# Tracing side-chain swaps in a minibinder against UPF0102 protein A2243_00370

The target was UPF0102 protein A2243_00370, from an unclassified Candidatus Omnitrophota bacterium, possibly just one domain of it.

Target sequence: MTFQRKKLGKEGEEAAVKFLVSNGYKIIKKNFRNYLGEIDIIAEDKDTICFVEVKTRSSDQYDSPFEAVSPKKQVKITRVAVSYLQSIDKMEAKARFDVIGIDYEKEGKERISIVKDAFEAQY

Starting binder, 69 residues: MKSLFYRLMEEMSPDDFADVLLELFPPSSGVTLDEIEAKMLLDPDIDPDEARKRYRLVARAVREKIRAR

Here is the predicted structure of the unmutated complex.
């Protein structure tokens, strides 16, 4: 059970990376982690640094990706994002939070969507 | 779009944001409050006068927290 869940999550993250690249994003980091938490993908969309959360499900319960990211998770992602920007000396950078939703159908076919600027910075 | 830094400074109380600054820029980091302000003001999407006013409150809170330790 635990092994299968991790494998599915990894496949979902790789699909998200491919989707982002095909949509013109440049990948900076994958699975970024520090003492404050983790961010699934850090990427650049033109001149904006994007902190991307990936949601993967085998159902359509996630019709609205930003509703799937809890306020508590939004706070954690925000704190990690600020720490990252400080670490690269880019505190003045344009930044936003994006959410990718991956919905799997029975045949393993995937549908990928993105919500740009899915939530505002939270404390 | 305003920077993430500035948006947090606007949203949080000066006292709470001072805690964030001390976490990111502890005194041992060597980064001064003036250097942080100068970097913040590079953001073309903020009002520099309002930013300075807000930052002054935050910087005061940082100094008080350092003094209390």
């Amino acid at each position: 059970m635990t092994f299968q869940r991790k494998k599915l999550g990894k496949e979902g993250e790789e699909a998200a990376v491919k989707f982002l690249v095909s949509n013109g994003y440049k990948i900076i980091k994958k699975n970024f982690r520090n003492y404050l938490g983790e961010i699934d993908i850090i990427a650049e969309d033109k001149d904006t640094i994007c902190f991307v959360e990936v949601k993967t499900r085998s159902s359509d319960q996630y019709d609205s990706p930003f509703e799937a990211v809890s306020p508590k998770k939004q706070v954690k992602i925000t704190r990690v994002a600020v720490s990252y920007l400080q670490s690269i000396d880019k505190m003045e950078a344009k930044a936003r939070f994006d959410v990718i939703g991956i919905d799997y159908e029975k045949e393993g076919k995937e549908r990928i969507s993105i919500v740009k600027d899915a939530f505002e910075a939270q404390y | 779009m305003k920077s993430l830094f500035y948006r947090l400074m606007e949203e949080m109380s000066p006292d709470d944001f001072a805690d964030v600054l001390l976490e990111l820029f502890p005194p041992s980091s060597g980064v001064t409050l003036d250097e942080i302000e100068a970097k913040m003001l590079l953001d073309p999407d903020i009002d520099p006068d309002e930013a300075r006013k807000r930052y002054r409150l935050v910087a005061r809170a940082v100094r008080e927290k350092i003094r209390a330790r």

The target site ran from a helix bearing Val82, Leu85 and Gln86, through a loop spanning Asp89 to Lys94, into a strand bearing Ala95 and Phe97. Glu120, Ala121 and Tyr123 lay near the chain's end. Every structure and binding effect described here was computed, not measured. The starting binder, which could not be placed reliably on the target, served as the first running best.

## Trial 1: Leu4Ile

The Leu4Ile variant was predicted to lower affinity. This swap in the binder's first helix moved a side-chain branch closer to the backbone. Neither version had a dependable placement, so contacts could not explain the drop. Leu4 stayed.

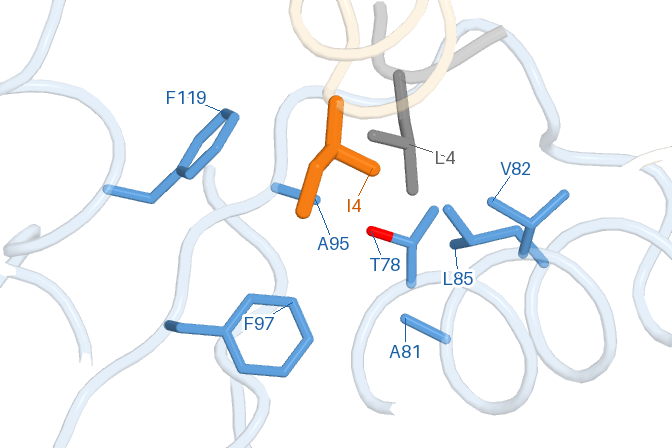
Leu4Ile near target Leu85, Ala95 and Phe97, with the old side chain gray, the new one orange and target residues blue. Throughout, dashed lines are the polar contacts of just the one model drawn; the text counts only contacts that most of the models share.

## Trial 2: Phe25Asn

With Phe25Asn present, the binder's predicted hold stayed about the same. The small amide, in the loop after the second helix, hydrogen-bonded to target Gln86, but the running best offered no trustworthy geometry for comparison. The swap was not kept.

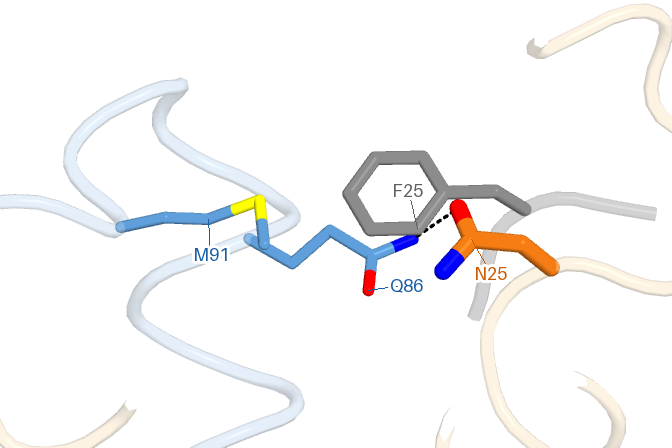
Phe25Asn near target Gln86 and Met91.

## Trial 3: Arg7Val and Leu24Ala

The Arg7Val, Leu24Ala mutant looked like a step backward in the predictions. It removed a positive charge from the first helix and hydrophobic bulk from the second. Placement remained uncertain, leaving the cause unknown, and both swaps were dropped.

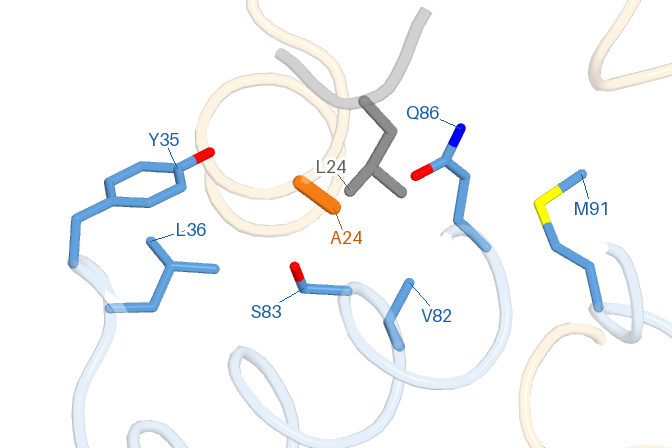
Leu24Ala near target Val82, Ser83 and Gln86.

## Trial 4: Lys39Arg

Edited by Lys39Arg, the binder was predicted to bind far more strongly. It now had a defined position on the target. From the third helix, Arg39 formed salt bridges with target Asp89 and Glu92, hydrogen-bonded to the Asp89 backbone and rested against Met91.

Lysine carries the same charge, so the likely advantage was arginine's broad, flat guanidinium group, which can donate hydrogen bonds in several directions. This variant became the running best.

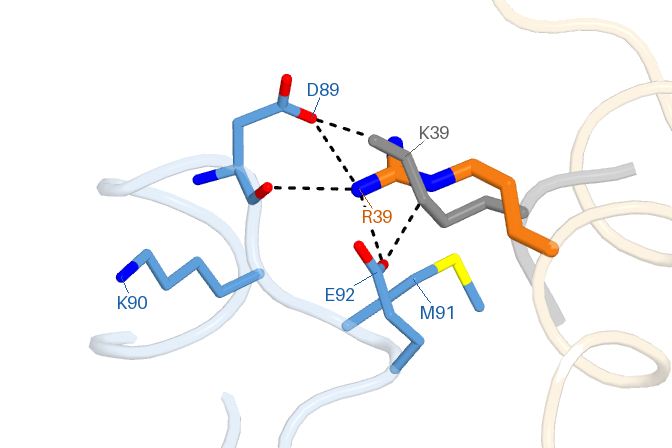
Lys39Arg beside target Asp89, Met91 and Glu92.

## Trial 5: Val20Met and Met40Phe

Val20Met with Met40Phe gave a large predicted improvement on the running best. Both positions kept their partners: binder residue 20, in the second helix, lay against target Tyr123, and residue 40, in the third, against Met91. Each now paired a methionine with an aromatic ring, often a favorable match, though neither swap could be credited alone.

Elsewhere, binder Leu4 gained a backbone hydrogen bond with target Ala93, and Asp45 a salt bridge with target Lys94. Binder Glu23 traded its salt bridge with Arg79 for a hydrogen bond to Tyr123, which binder Leu8 stopped touching. Both swaps were carried forward.

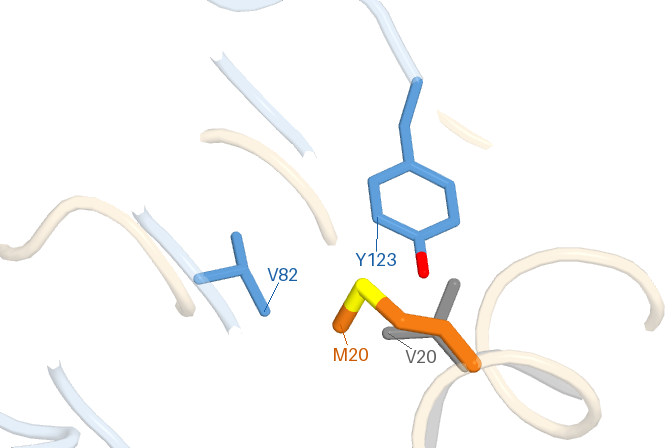
Val20Met beside target Val82 and Tyr123.

## Trial 6: Leu4Phe and Arg39Glu

The Leu4Phe, Arg39Glu variant was predicted to lower affinity sharply. Phe4 kept leucine's contacts with target Leu85, Ala95 and Phe97 and also reached Val82 and Ala121. Glu39, however, lost arginine's bonds and put a negative charge near target Glu92, while binder Ile36 and Phe40 left Met91. Charge reversal was the likelier culprit, although the swaps were not separated. Neither was kept.

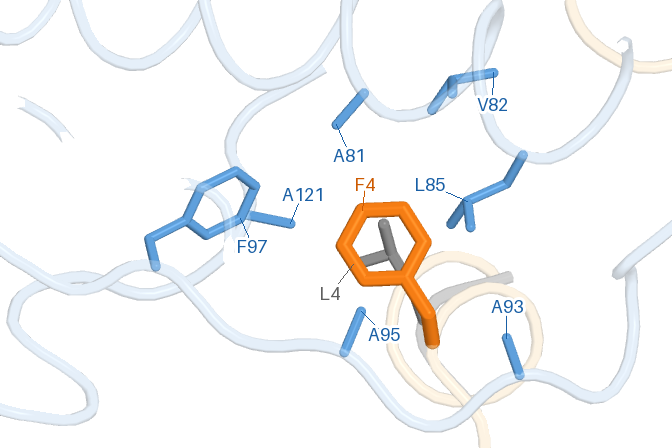
Leu4Phe among target Val82, Leu85, Ala95, Phe97 and Ala121.

## Trial 7: Phe25Asn

With Phe25Asn placed in the current running best, the predicted hold loosened. Phe25 had touched target Gln86 and Met91. Asn25 hydrogen-bonded to Gln86 but missed Met91, as did binder Arg39 and Phe40. The new bond apparently could not replace a broad ring, so Phe25 stayed. A swap that had been neutral in a poorly placed binder carried a cost in this one.

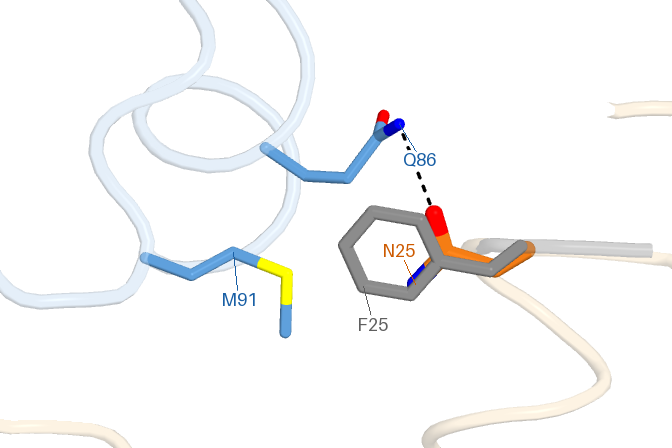
Phe25Asn beside target Gln86 and Met91.

## Trial 8: Arg7Ile and Leu24Phe

The Arg7Ile, Leu24Phe mutant looked like a wash in the predictions. Ile7 gave up arginine's salt bridge to target Glu120 and hydrogen bond to the Ala95 backbone. Phe24 kept leucine's contacts with target Val82, Ser83 and Gln86, reached Leu36, and hydrogen-bonded through its backbone to Gln86. A loss and a gain may have cancelled, or both may have mattered little. The running best stood.

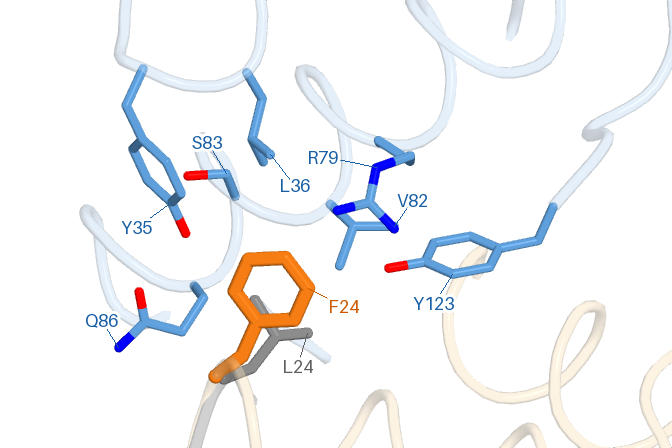
Leu24Phe near target Leu36, Val82, Ser83 and Gln86.

## Trial 9: Met1Glu and Phe5Arg

Edited by Met1Glu and Phe5Arg, the binder was predicted to bind far less strongly. Its N-terminal Met1 had leaned on target Lys94, and Phe5, in the first helix, had covered Val82, Leu85 and Met91. The variant no longer had a reliable placement. A charge facing that hydrophobic patch was a plausible cause, though Glu1 may have contributed. Both swaps were discarded.

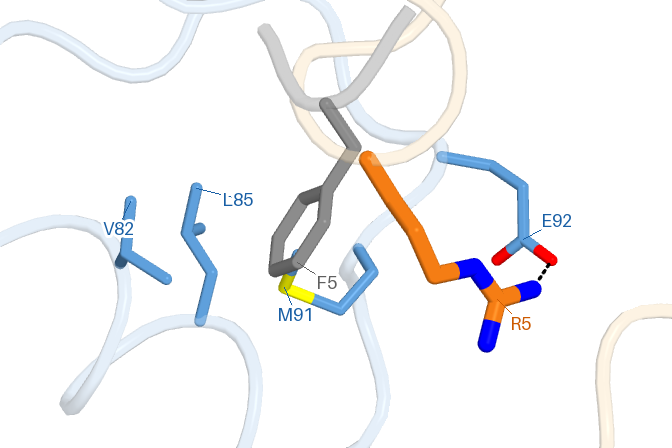
Phe5Arg near target Val82, Leu85 and Met91.

## Trial 10: Leu24Met

Leu24Met was a predicted regression from the running best. Met24 still touched target Val82 but left Ser83 and Gln86 for Leu36 and Arg79, with a backbone hydrogen bond to Tyr35. Meanwhile, binder Leu4 lost its hold on target Ala93 and Ala95, and Phe5 lost Val82. The flexible side chain seemed to favor a shifted arrangement at the first helix's expense. Leu24 stayed.

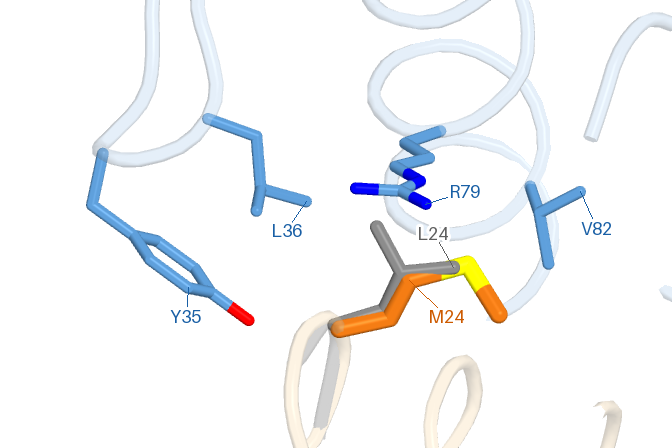
Leu24Met near target Tyr35, Leu36, Arg79 and Val82, with the old binder laid onto the new pose.

## Trial 11: Leu4Trp and Arg39Asn

The Leu4Trp, Arg39Asn variant was predicted to lower affinity greatly. It could not be placed with confidence. Tryptophan may have been too bulky for leucine's spot against target Leu85, Ala95 and Phe97, and short, neutral asparagine could not reproduce arginine's salt bridges. Either could have sufficed, and neither was kept.

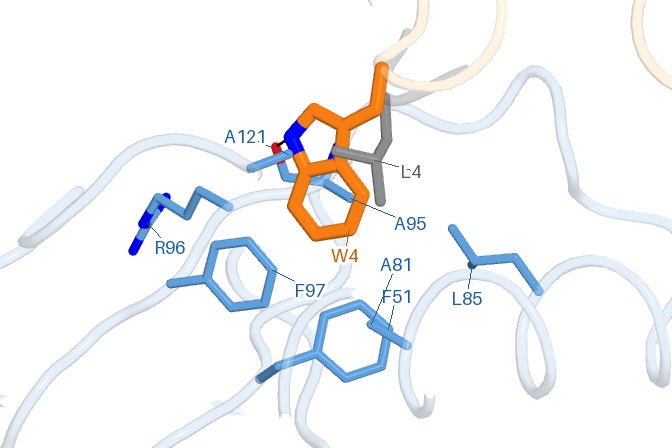
Leu4Trp near target Leu85, Ala95 and Phe97.

## Trial 12: Glu11Lys and Phe25Ile

With Glu11Lys and Phe25Ile present, the predicted hold weakened. Lys11, in the first helix, removed a like-charge pairing with target Glu120 and hydrogen-bonded to the Ala121 backbone, which seemed helpful. Ile25 kept target Gln86 but lost Met91, while binder Leu24 left Gln86 and Phe40 left Met91. Losing the ring may have outweighed any electrostatic benefit. Both swaps were dropped.

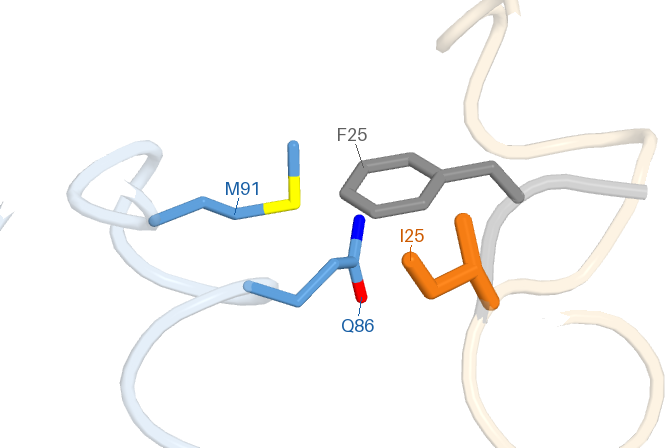
Phe25Ile beside target Gln86 and Met91.

## Trial 13: Phe5Leu and Leu24Arg

The Phe5Leu, Leu24Arg mutant looked like a long step backward in the predictions. The smaller Leu5 kept target Met91 but lost Val82 and Leu85. Arg24 still touched Val82 and hydrogen-bonded to Tyr35 and, through its backbone, to Gln86. These polar gains apparently did not offset the thinner hydrophobic cover, though blame could not be divided. The running best was unchanged.

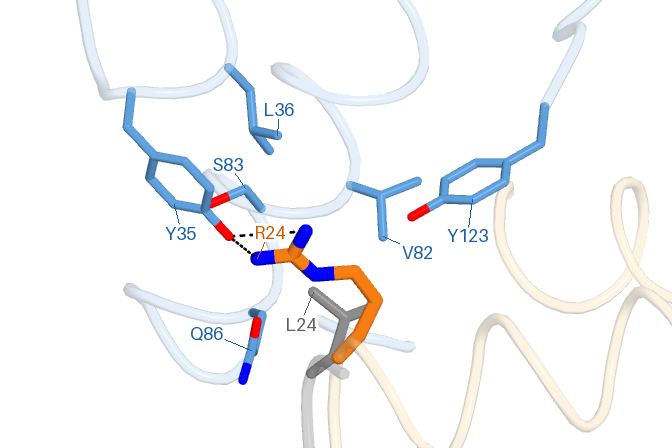
Leu24Arg near target Tyr35, Val82 and Gln86.

## Trial 14: Phe25Tyr

Edited by Phe25Tyr, the binder was predicted to bind more strongly. Tyr25 stayed against target Gln86, lost Met91 and showed no new hydrogen bond, so the contacts did not explain the gain. They did suggest that the ring, more than contact with Met91, was what asparagine and isoleucine had lacked. This variant became the running best.

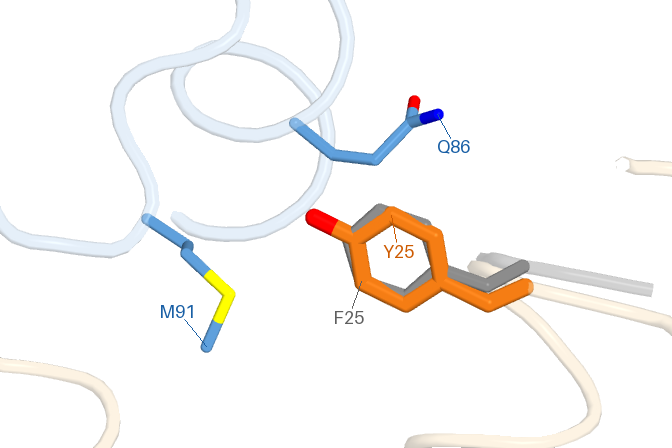
Phe25Tyr beside target Gln86 and Met91.

## Trial 15: Leu4Ala and Leu24Tyr

Leu4Ala with Leu24Tyr was a large predicted regression from the running best. No dependable placement survived. Alanine was probably too small to fill the space against target Leu85, Ala95 and Phe97, while tyrosine added bulk and a hydroxyl where Leu24 had met Val82 and Gln86. The earlier tolerance of Phe24 pointed tentatively toward Ala4. Neither swap was kept.

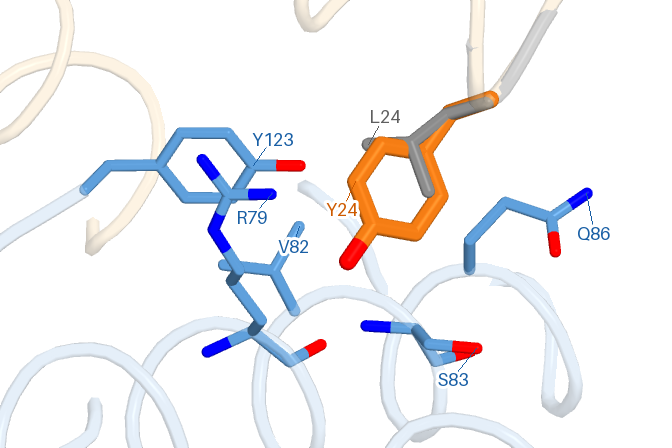
Leu24Tyr near target Val82, Ser83 and Gln86, with the variant laid onto the earlier design's pose.

## Trial 16: Phe5Glu

The Phe5Glu variant was predicted to lower affinity steeply. Glu5 retained only Met91 from the target's hydrophobic patch. Binder Leu4 also lost its backbone bond to target Ala93, Ile36 its contact with Met91, and Arg39 its bond to the Asp89 backbone. This single swap supported what the arginine and leucine variants had hinted: the large nonpolar ring probably steadied much of the interface. Phe5 stayed.

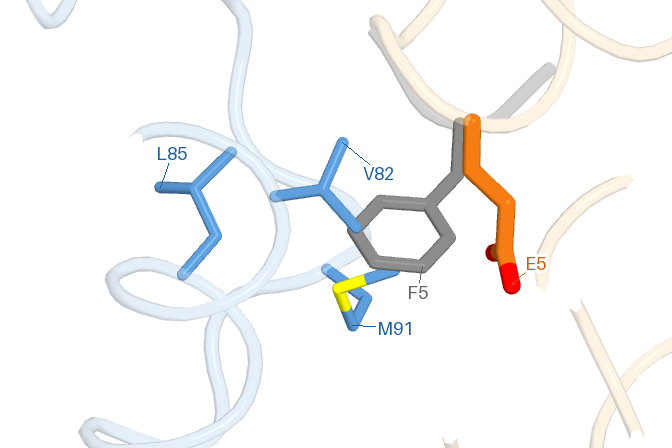
Phe5Glu beside target Val82, Leu85 and Met91.

## Trial 17: Ser3Val and Tyr25Gln

With Ser3Val and Tyr25Gln present, the predicted hold loosened greatly. Val3, just before the first helix, kept serine's contact with target Glu92 and added Ala93, but Gln25 only grazed target Tyr35 and Gln86. Binder Leu4 lost Phe97, Arg7 its bond to Ala95, and Leu24 its contact with Gln86. The result fitted a preference for a ring at position 25, though Val3 could have shared the blame. Both swaps were dropped.

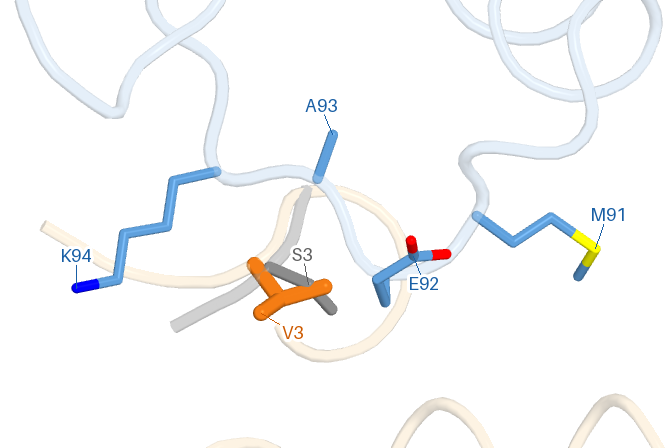
Ser3Val near target Glu92 and Ala93.

## The overall best and what this target wants

The best design came from trial 14 and carried Val20Met, Phe25Tyr, Lys39Arg and Met40Phe. It had a confidently modelled interface and far stronger predicted binding than the start.

Final binder: MKSLFYRLMEEMSPDDFADMLLELYPPSSGVTLDEIEARFLLDPDIDPDEARKRYRLVARAVREKIRAR

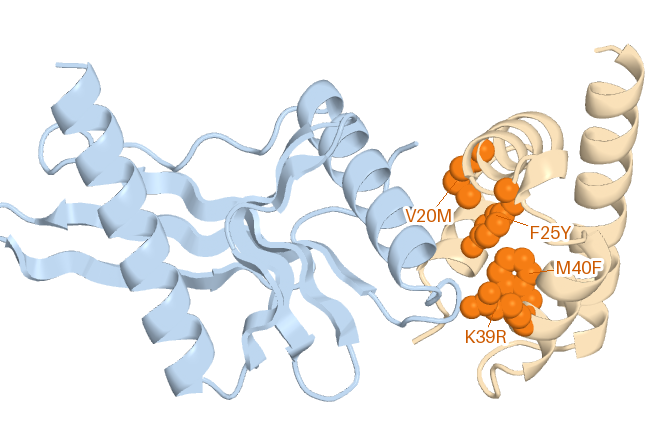
The final complex, with the target pale blue, the binder pale orange and side chains that differ from the start as orange spheres.

The predictions favored a hydrophobic center on the binder's first helix: Phe5 over target Val82, Leu85 and Met91, and Leu4 against Leu85, Ala95 and Phe97. Every variant replacing either fared worse, although most carried a second swap. At the target's acidic loop, they favored Arg39, bridging Asp89 and Glu92, even over lysine.

Along the target helix, they favored an aromatic ring at binder position 25, preferably tyrosine, and leucine at 24, with phenylalanine a possible alternative. Met20 against target Tyr123 and Phe40 against Met91 were supported as a pair. Binder Arg7, Glu23 and Asp45 added polar links to target Glu120, Tyr123 and Lys94, though their individual value was untested.

The predictions argued against a charged or smaller side chain at binder position 5, a non-aromatic one at 25 and methionine at 24. Less directly, they disfavored resizing Leu4 or putting an acidic or short neutral residue at 39. New hydrogen bonds generally did not make up for lost hydrophobic or aromatic packing.